The target is PTS sugar transporter subunit IIA from Lactobacillus crispatus.

Target sequence: FLRLSTLFDGKLIYLLKDKLTKEKVLDLMIDDLEKYHYVESDFRDNVYKREDLYSTAIGGGIAIPHPIKYAATQSKVSFARLNEPIKWDDKNMINVIKLRN

Starting minibinder: ENPIEVLADIMRRIFRVYKKNPDKYREFLREVLDDILEAVEEEPPNEVTDELRDIVRRLLEKIENGEEIPDEIIDEFIELLVRFLESVQEDNN

Folding the sequences together gives this model.
């Protein structure tokens, strides 16, 4: 049962001003999903498994990390805007991230 | 920084990326708009949610038909999304 106010949860929307790394941004966003109990214990591993297969950068400065297996009981979307673009893979610098559980 | 305004900026960025290369980003924008449409349909109906649903359906039609998206429609969509999210935040406070 997903409502628009639940889909766009303000505590899962980030403006990240400092230069970070791919792993630090992913861990930051995943840590909050775990803190709020929106994901199961294997979510972090499943996101990193998916990223290890091949990058989720789609071009245009956008990355869409997601787990290799979707198993969440609640659908949530996290959004980040990065003031300092970060390297996501060999070809892509990222300033927008959409993380789906 | 206001998370609703950050989200609005992110949405404007997504539309900008789509407009520069619609064929490449159509499926991505469709998925974003489909999620929003599904979620709007779960909200109690009111004037704002009715307008938001209608504009999301118009956006989906335009991207599927390969039609240009006027900036006015993007602006209206983002204004409606912001108005809705602000009303929920106000009610919860």
């Amino acid at each position: 049962f997903l409502r628009l106010s639940t889909l766009f949860d303000g505590k899962l929307i980030y403006l990240l001003k400092d230069k970070l790394t791919k792993e630090k941004v992913l861990d930051l966003m995943i840590d909050d999903l775990e803190k709020y109990h929106y994901v199961e214990s294997d979510f972090r591993d499943n996101v990193y498994k998916r990223e290890d297969l091949y990058s989720t950068a789609i071009g245009g400065g956008i990355a869409i990390p997601h787990p290799i297996k979707y198993a969440a009981t609640q659908s949530k979307v996290s959004f980040a805007r990065l003031n300092e673009p970060i390297k996501w893979d060999d070809k892509n610098m990222i300033n927008v991230i959409k993380l789906r559980n | 920084e206001n998370p609703i305004e950050v989200l609005a900026d992110i949405m404007r960025r997504i539309f900008r990326v789509y407009k520069k290369n619609p064929d490449k980003y159509r499926e991505f924008l469709r998925e974003v708009l489909d999620d929003i449409l599904e979620a709007v349909e779960e909200e109690p109906p009111n004037e704002v949610t009715d307008e938001l649903r209608d504009i999301v359906r118009r956006l989906l039609e335009k991207i599927e038909n390969g039609e240009e998206i006027p900036d006015e429609i993007i602006d209206e969509f983002i204004e409606l999304l912001v108005r809705f999210l602000e009303s929920v935040q106000e009610d919860n406070n």

All structures and binding outcomes described here were computed, and none was measured.

Design 1 introduced L7→N + R13→Q into helix 1 of the starting binder, and computed binding went down. L7 had packed against target F8, I13 and F79, whereas asparagine only grazed the first two. Q13 exchanged packing on target V96 for hydrogen bonds to N95 and the G60 backbone, and the pose shifted. A polar side chain facing a hydrophobic patch was the likelier cost.

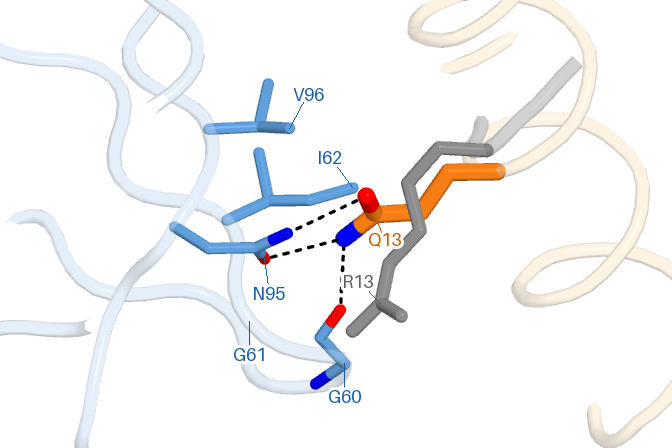
R13→Q near target G60, N95 and V96, with the old side chain gray, the new one orange and target residues blue. The close-ups each come from a single predicted structure, whose polar contacts are dashed; the description keeps to bonds found in a majority of the models.

Design 2 made I10→F + E42→Q, with a strongly negative predicted effect. I10 in helix 1 had rested on target F79, A80 and R81, and E42 in helix 2 on F1, L2 and R3. The mutant could not be placed reliably on the target, leaving the cause unresolved.

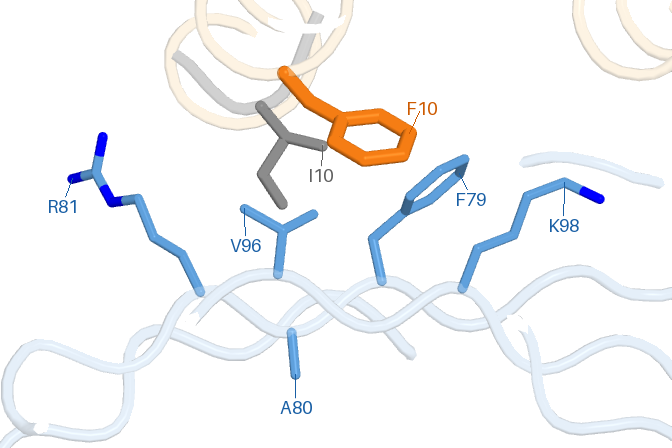
I10→F with target F79, A80 and R81.

With I10→W + F84→I in design 3, computed binding held steady. Tryptophan packed on target F79, V96 and K98 and hydrogen-bonded to the backbone at A80 and I97, so a large ring could be accommodated here. In helix 4, I84 touched target F1 instead of L4 and S5.

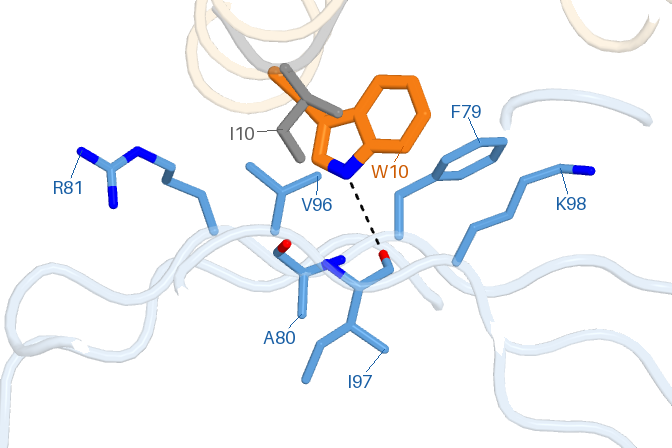
I10→W with target F79, A80, V96, I97 and K98.

Design 4, R13→Q + D35→W, left the modelled interface about as good as before. Q13 again hydrogen-bonded to target G60 and N95, this time retaining V96. In helix 2, W35 gave up a salt bridge to target R100 but packed on L7, V77 and F79, perhaps in compensation. Tolerance of Q13 here pointed toward L7→N as the liability in design 1.

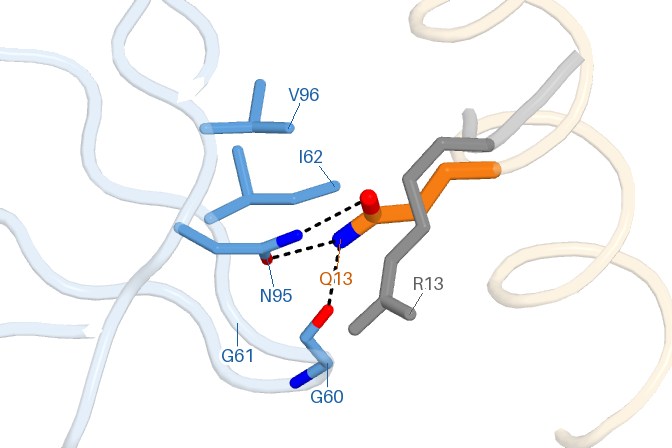
R13→Q with target G60, N95 and V96.

Design 5 placed Y25→H + I36→F in helix 2, and the modelled interface improved. Y25 had packed on target I58 and G59 and hydrogen-bonded to the I58 and G60 backbone; histidine kept only the G59 contact. F36 lay on target F8, as isoleucine had. The pose shifted, with binder D35 gaining a salt bridge to target K98 and packing on L7, which may explain more than the mutated residues' own contacts. This became the current lead.

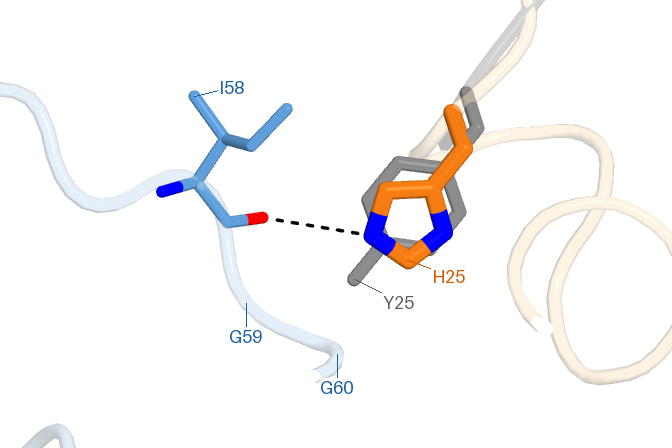
Y25→H with target I58, G59 and G60.

The predicted effect of E42→L + Q89→K in design 6 was neutral. L42 stayed on target T6 without glutamate's hydrogen bond to the L7 backbone, suggesting that this bond was dispensable. In helix 4, lysine packed on target L2 just as glutamine had.

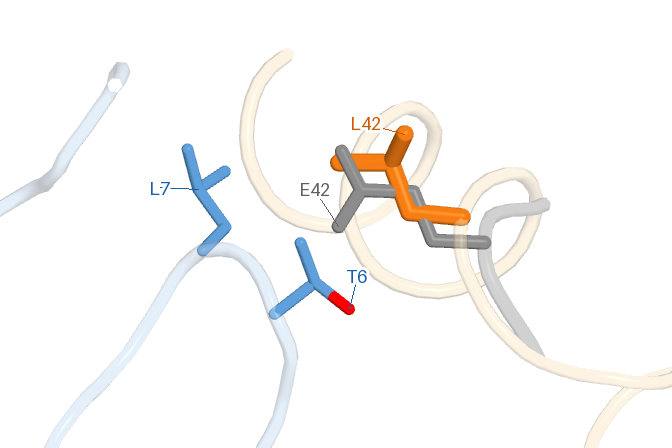
E42→L with target T6 and L7.

Design 7 carried I10→L + A39→H, and computed binding fell sharply. Leucine kept target F79 but traded A80 and R81 for V96. A39 in helix 2 had sat against target F8, while histidine merely brushed R3 and L4 in a displaced pose. Either mutation could have disturbed the close fit.

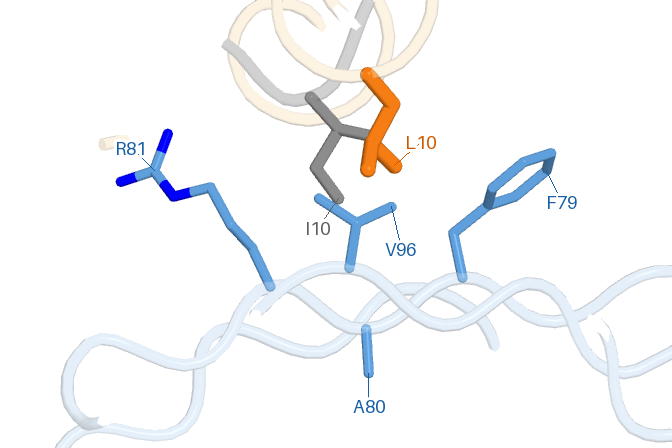
I10→L with target F79, A80, R81 and V96.

Design 8 combined the reversion F36→I with R83→E, and computed binding was essentially unchanged. Both side chains at 36 packed on target F8, and position 83 in helix 4 made no lasting contact in either form. An aromatic ring at 36 therefore seemed unnecessary, hinting that H25 had mattered more in design 5.

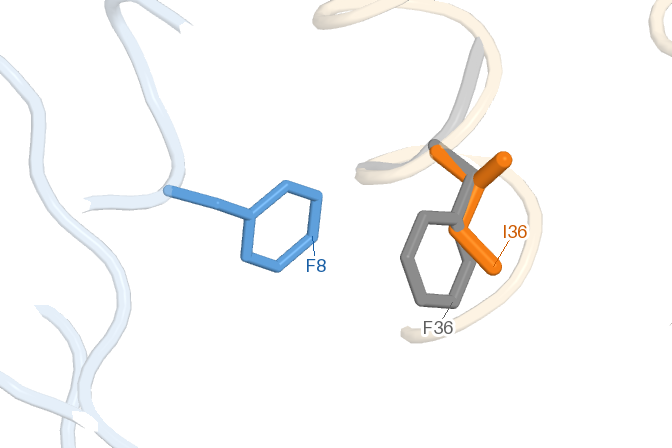
F36→I with target F8.

In design 9, E1→I + N93→F had no appreciable predicted effect. The binder's first residue swapped a salt bridge with target K17 for hydrophobic packing on L15, apparently an even trade. Position 93, at the opposite terminus, remained out of steady contact.

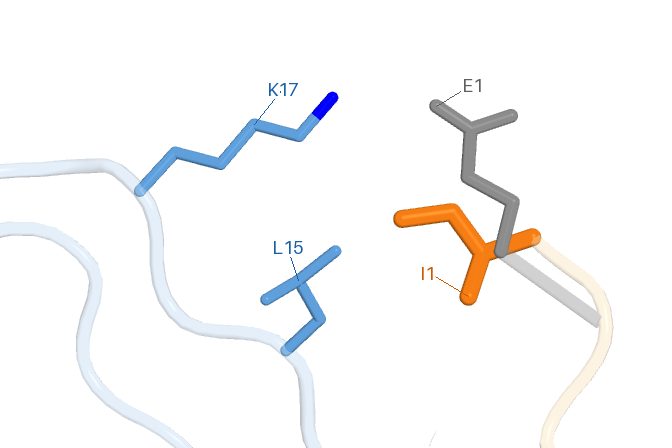
E1→I with target L15 and K17.

The mutations of design 10 were D9→E + F28→W, and the modelled interface deteriorated severely. In helix 1, the longer acid lost D9's salt bridge to target R81. F28 in helix 2 had nestled among target I58, I62, I64 and K98, but tryptophan reached only I58 and I64, and the binder moved. The larger ring may have fitted poorly, though the lost ion pair could also have contributed.

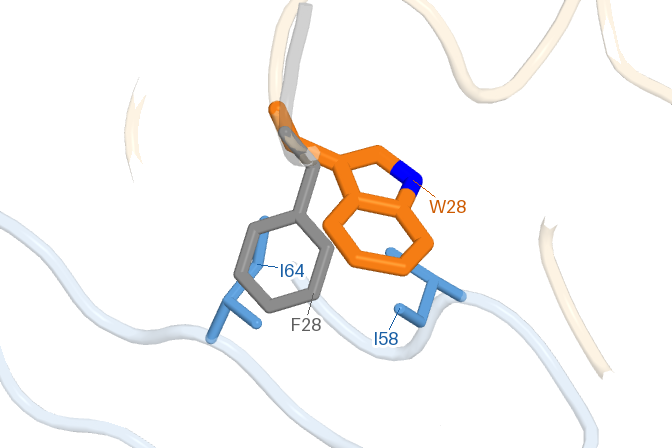
F28→W with target I58 and I64, the old binder laid onto the new pose.

Design 11, E1→D + A39→D, kept computed binding level. D1 preserved the salt bridge to target K17 and added packing on L15. D39 retained target F8, added T6 and L7, and hydrogen-bonded to the L7 backbone, a bond that binder E42 lost. A short polar side chain thus appeared acceptable at 39.

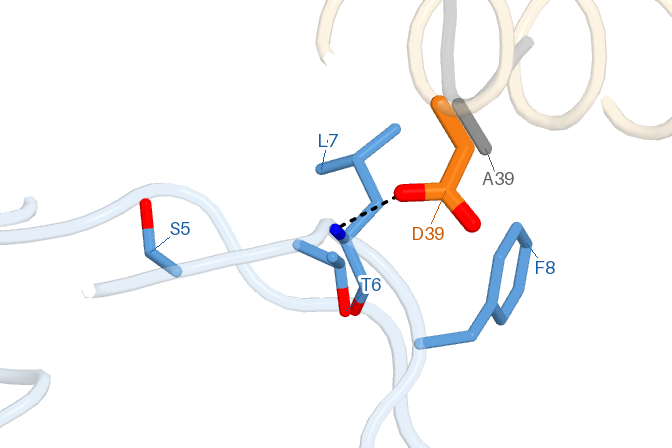
A39→D with target T6, L7 and F8.

For D35→S + V88→I in design 12, the predicted effect was negative. Serine, short and uncharged, lost the salt bridges to target K98 and R100 and only skimmed L7 and F8. In helix 4, I88 lost valine's packing on target L4 and hardly reached S5. Giving up the ion pairs without any replacement packing was a plausible cause.

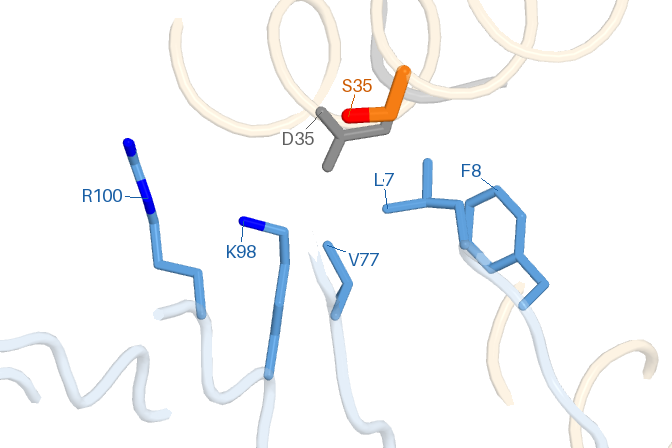
D35→S with target L7, F8, K98 and R100.

Design 13 made F28→K + F36→L, and computed binding dropped steeply. Of phenylalanine's partners, target I58, I62, I64 and K98, lysine kept only I64, and the pose changed. L36 still packed on target F8, so the likelier problem was a flexible positive side chain at a largely hydrophobic site beside target K98.

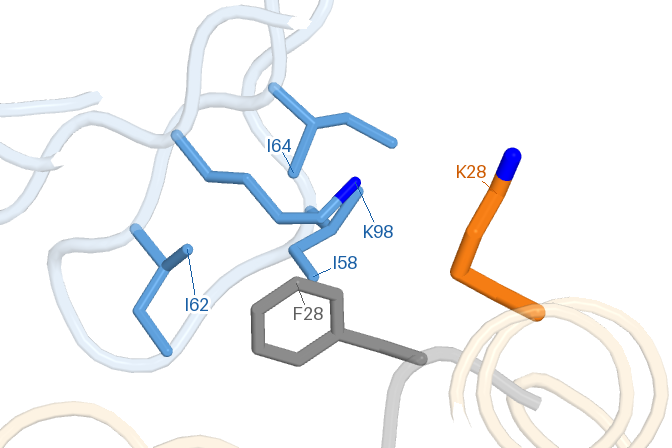
F28→K with target I58, I62, I64 and K98.

Under I10→V + D35→S in design 14, the modelled interface deteriorated greatly. The smaller valine held target F79 but lost A80 and R81, S35 again formed no salt bridges, and the binder shifted. The decline exceeded that of design 12, which shared S35, suggesting an added cost from reduced packing at position 10.

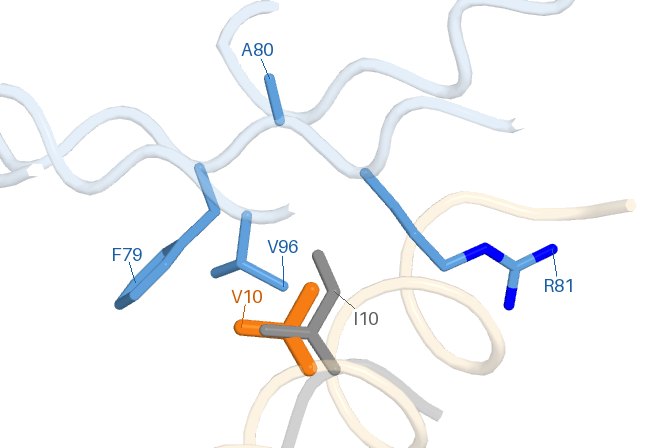
I10→V with target F79, A80 and R81.

Design 15 paired D35→Y + A39→F, and the predicted effect was heavily negative. In an altered pose, Y35 lay on target K11, K76 and V77, without the salt bridges to K98 and R100. F39 left target F8 for D9 and K11, and binder E42 came close to the like-charged target D9. As with histidine earlier, a ring at 39 may have been too bulky for the original fit.

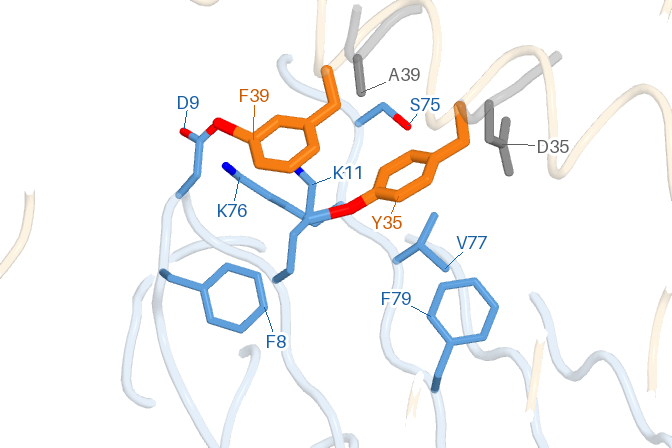
D35→Y + A39→F with target F8, D9, K11, K76 and V77.

Design 16 introduced R13→Y + E79→R, and computed binding went up. In the current lead, R13 had packed on target V96 and R81, bringing two positive charges together. Tyrosine removed that pairing, packed on target I62, N95 and V96, and hydrogen-bonded to N95 and the G60 backbone. It thus offered glutamine's polar contacts with broader packing. Position 79 in helix 4 had no stable contact before or after, so Y13 was the probable, though not isolated, source of the gain. Both mutations were kept.

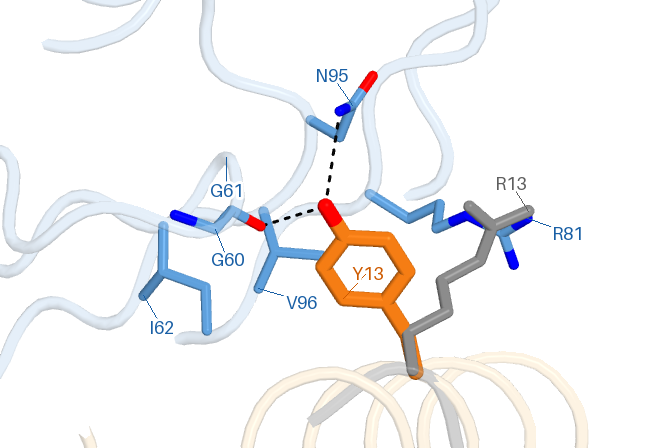
R13→Y with target G60, I62, R81, N95 and V96.

Design 16 was the best overall, carrying R13→Y + Y25→H + I36→F + E79→R relative to the start, with a confidently modelled interface.

Final sequence: ENPIEVLADIMRYIFRVYKKNPDKHREFLREVLDDFLEAVEEEPPNEVTDELRDIVRRLLEKIENGEEIPDEIIDEFIRLLVRFLESVQEDNN

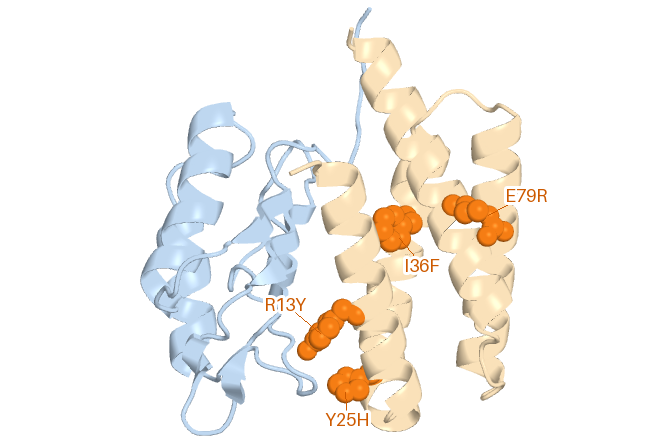
The final complex, with the target pale blue, the binder pale orange and side chains that differ from the start as orange spheres.

Against this target, the predictions favor hydrophobic packing from helices 1 and 2, supported by well-placed polar groups. On helix 1, they favor leucine at 7 against target I13 and F79, isoleucine at 10 against F79, A80 and R81 (tryptophan was tolerated), and tyrosine at 13 to both pack and hydrogen-bond around G60, I62, N95 and V96. On helix 2, they favor histidine at 25 beside target G59, phenylalanine at 28 among I58, I62 and I64, and aspartate at 35 facing K98 and R100, although tryptophan was tolerated there in the starting binder. Target F8 is best met by a hydrophobic residue at 36 and a small one at 39. The binder's termini appeared permissive.

Since every mutation came with a partner, the cautions are inferences. The predictions argue against asparagine at 7, phenylalanine, leucine or valine at 10, a positive charge at 13 near target R81, tryptophan or lysine at 28, serine or tyrosine at 35, and rings at 39.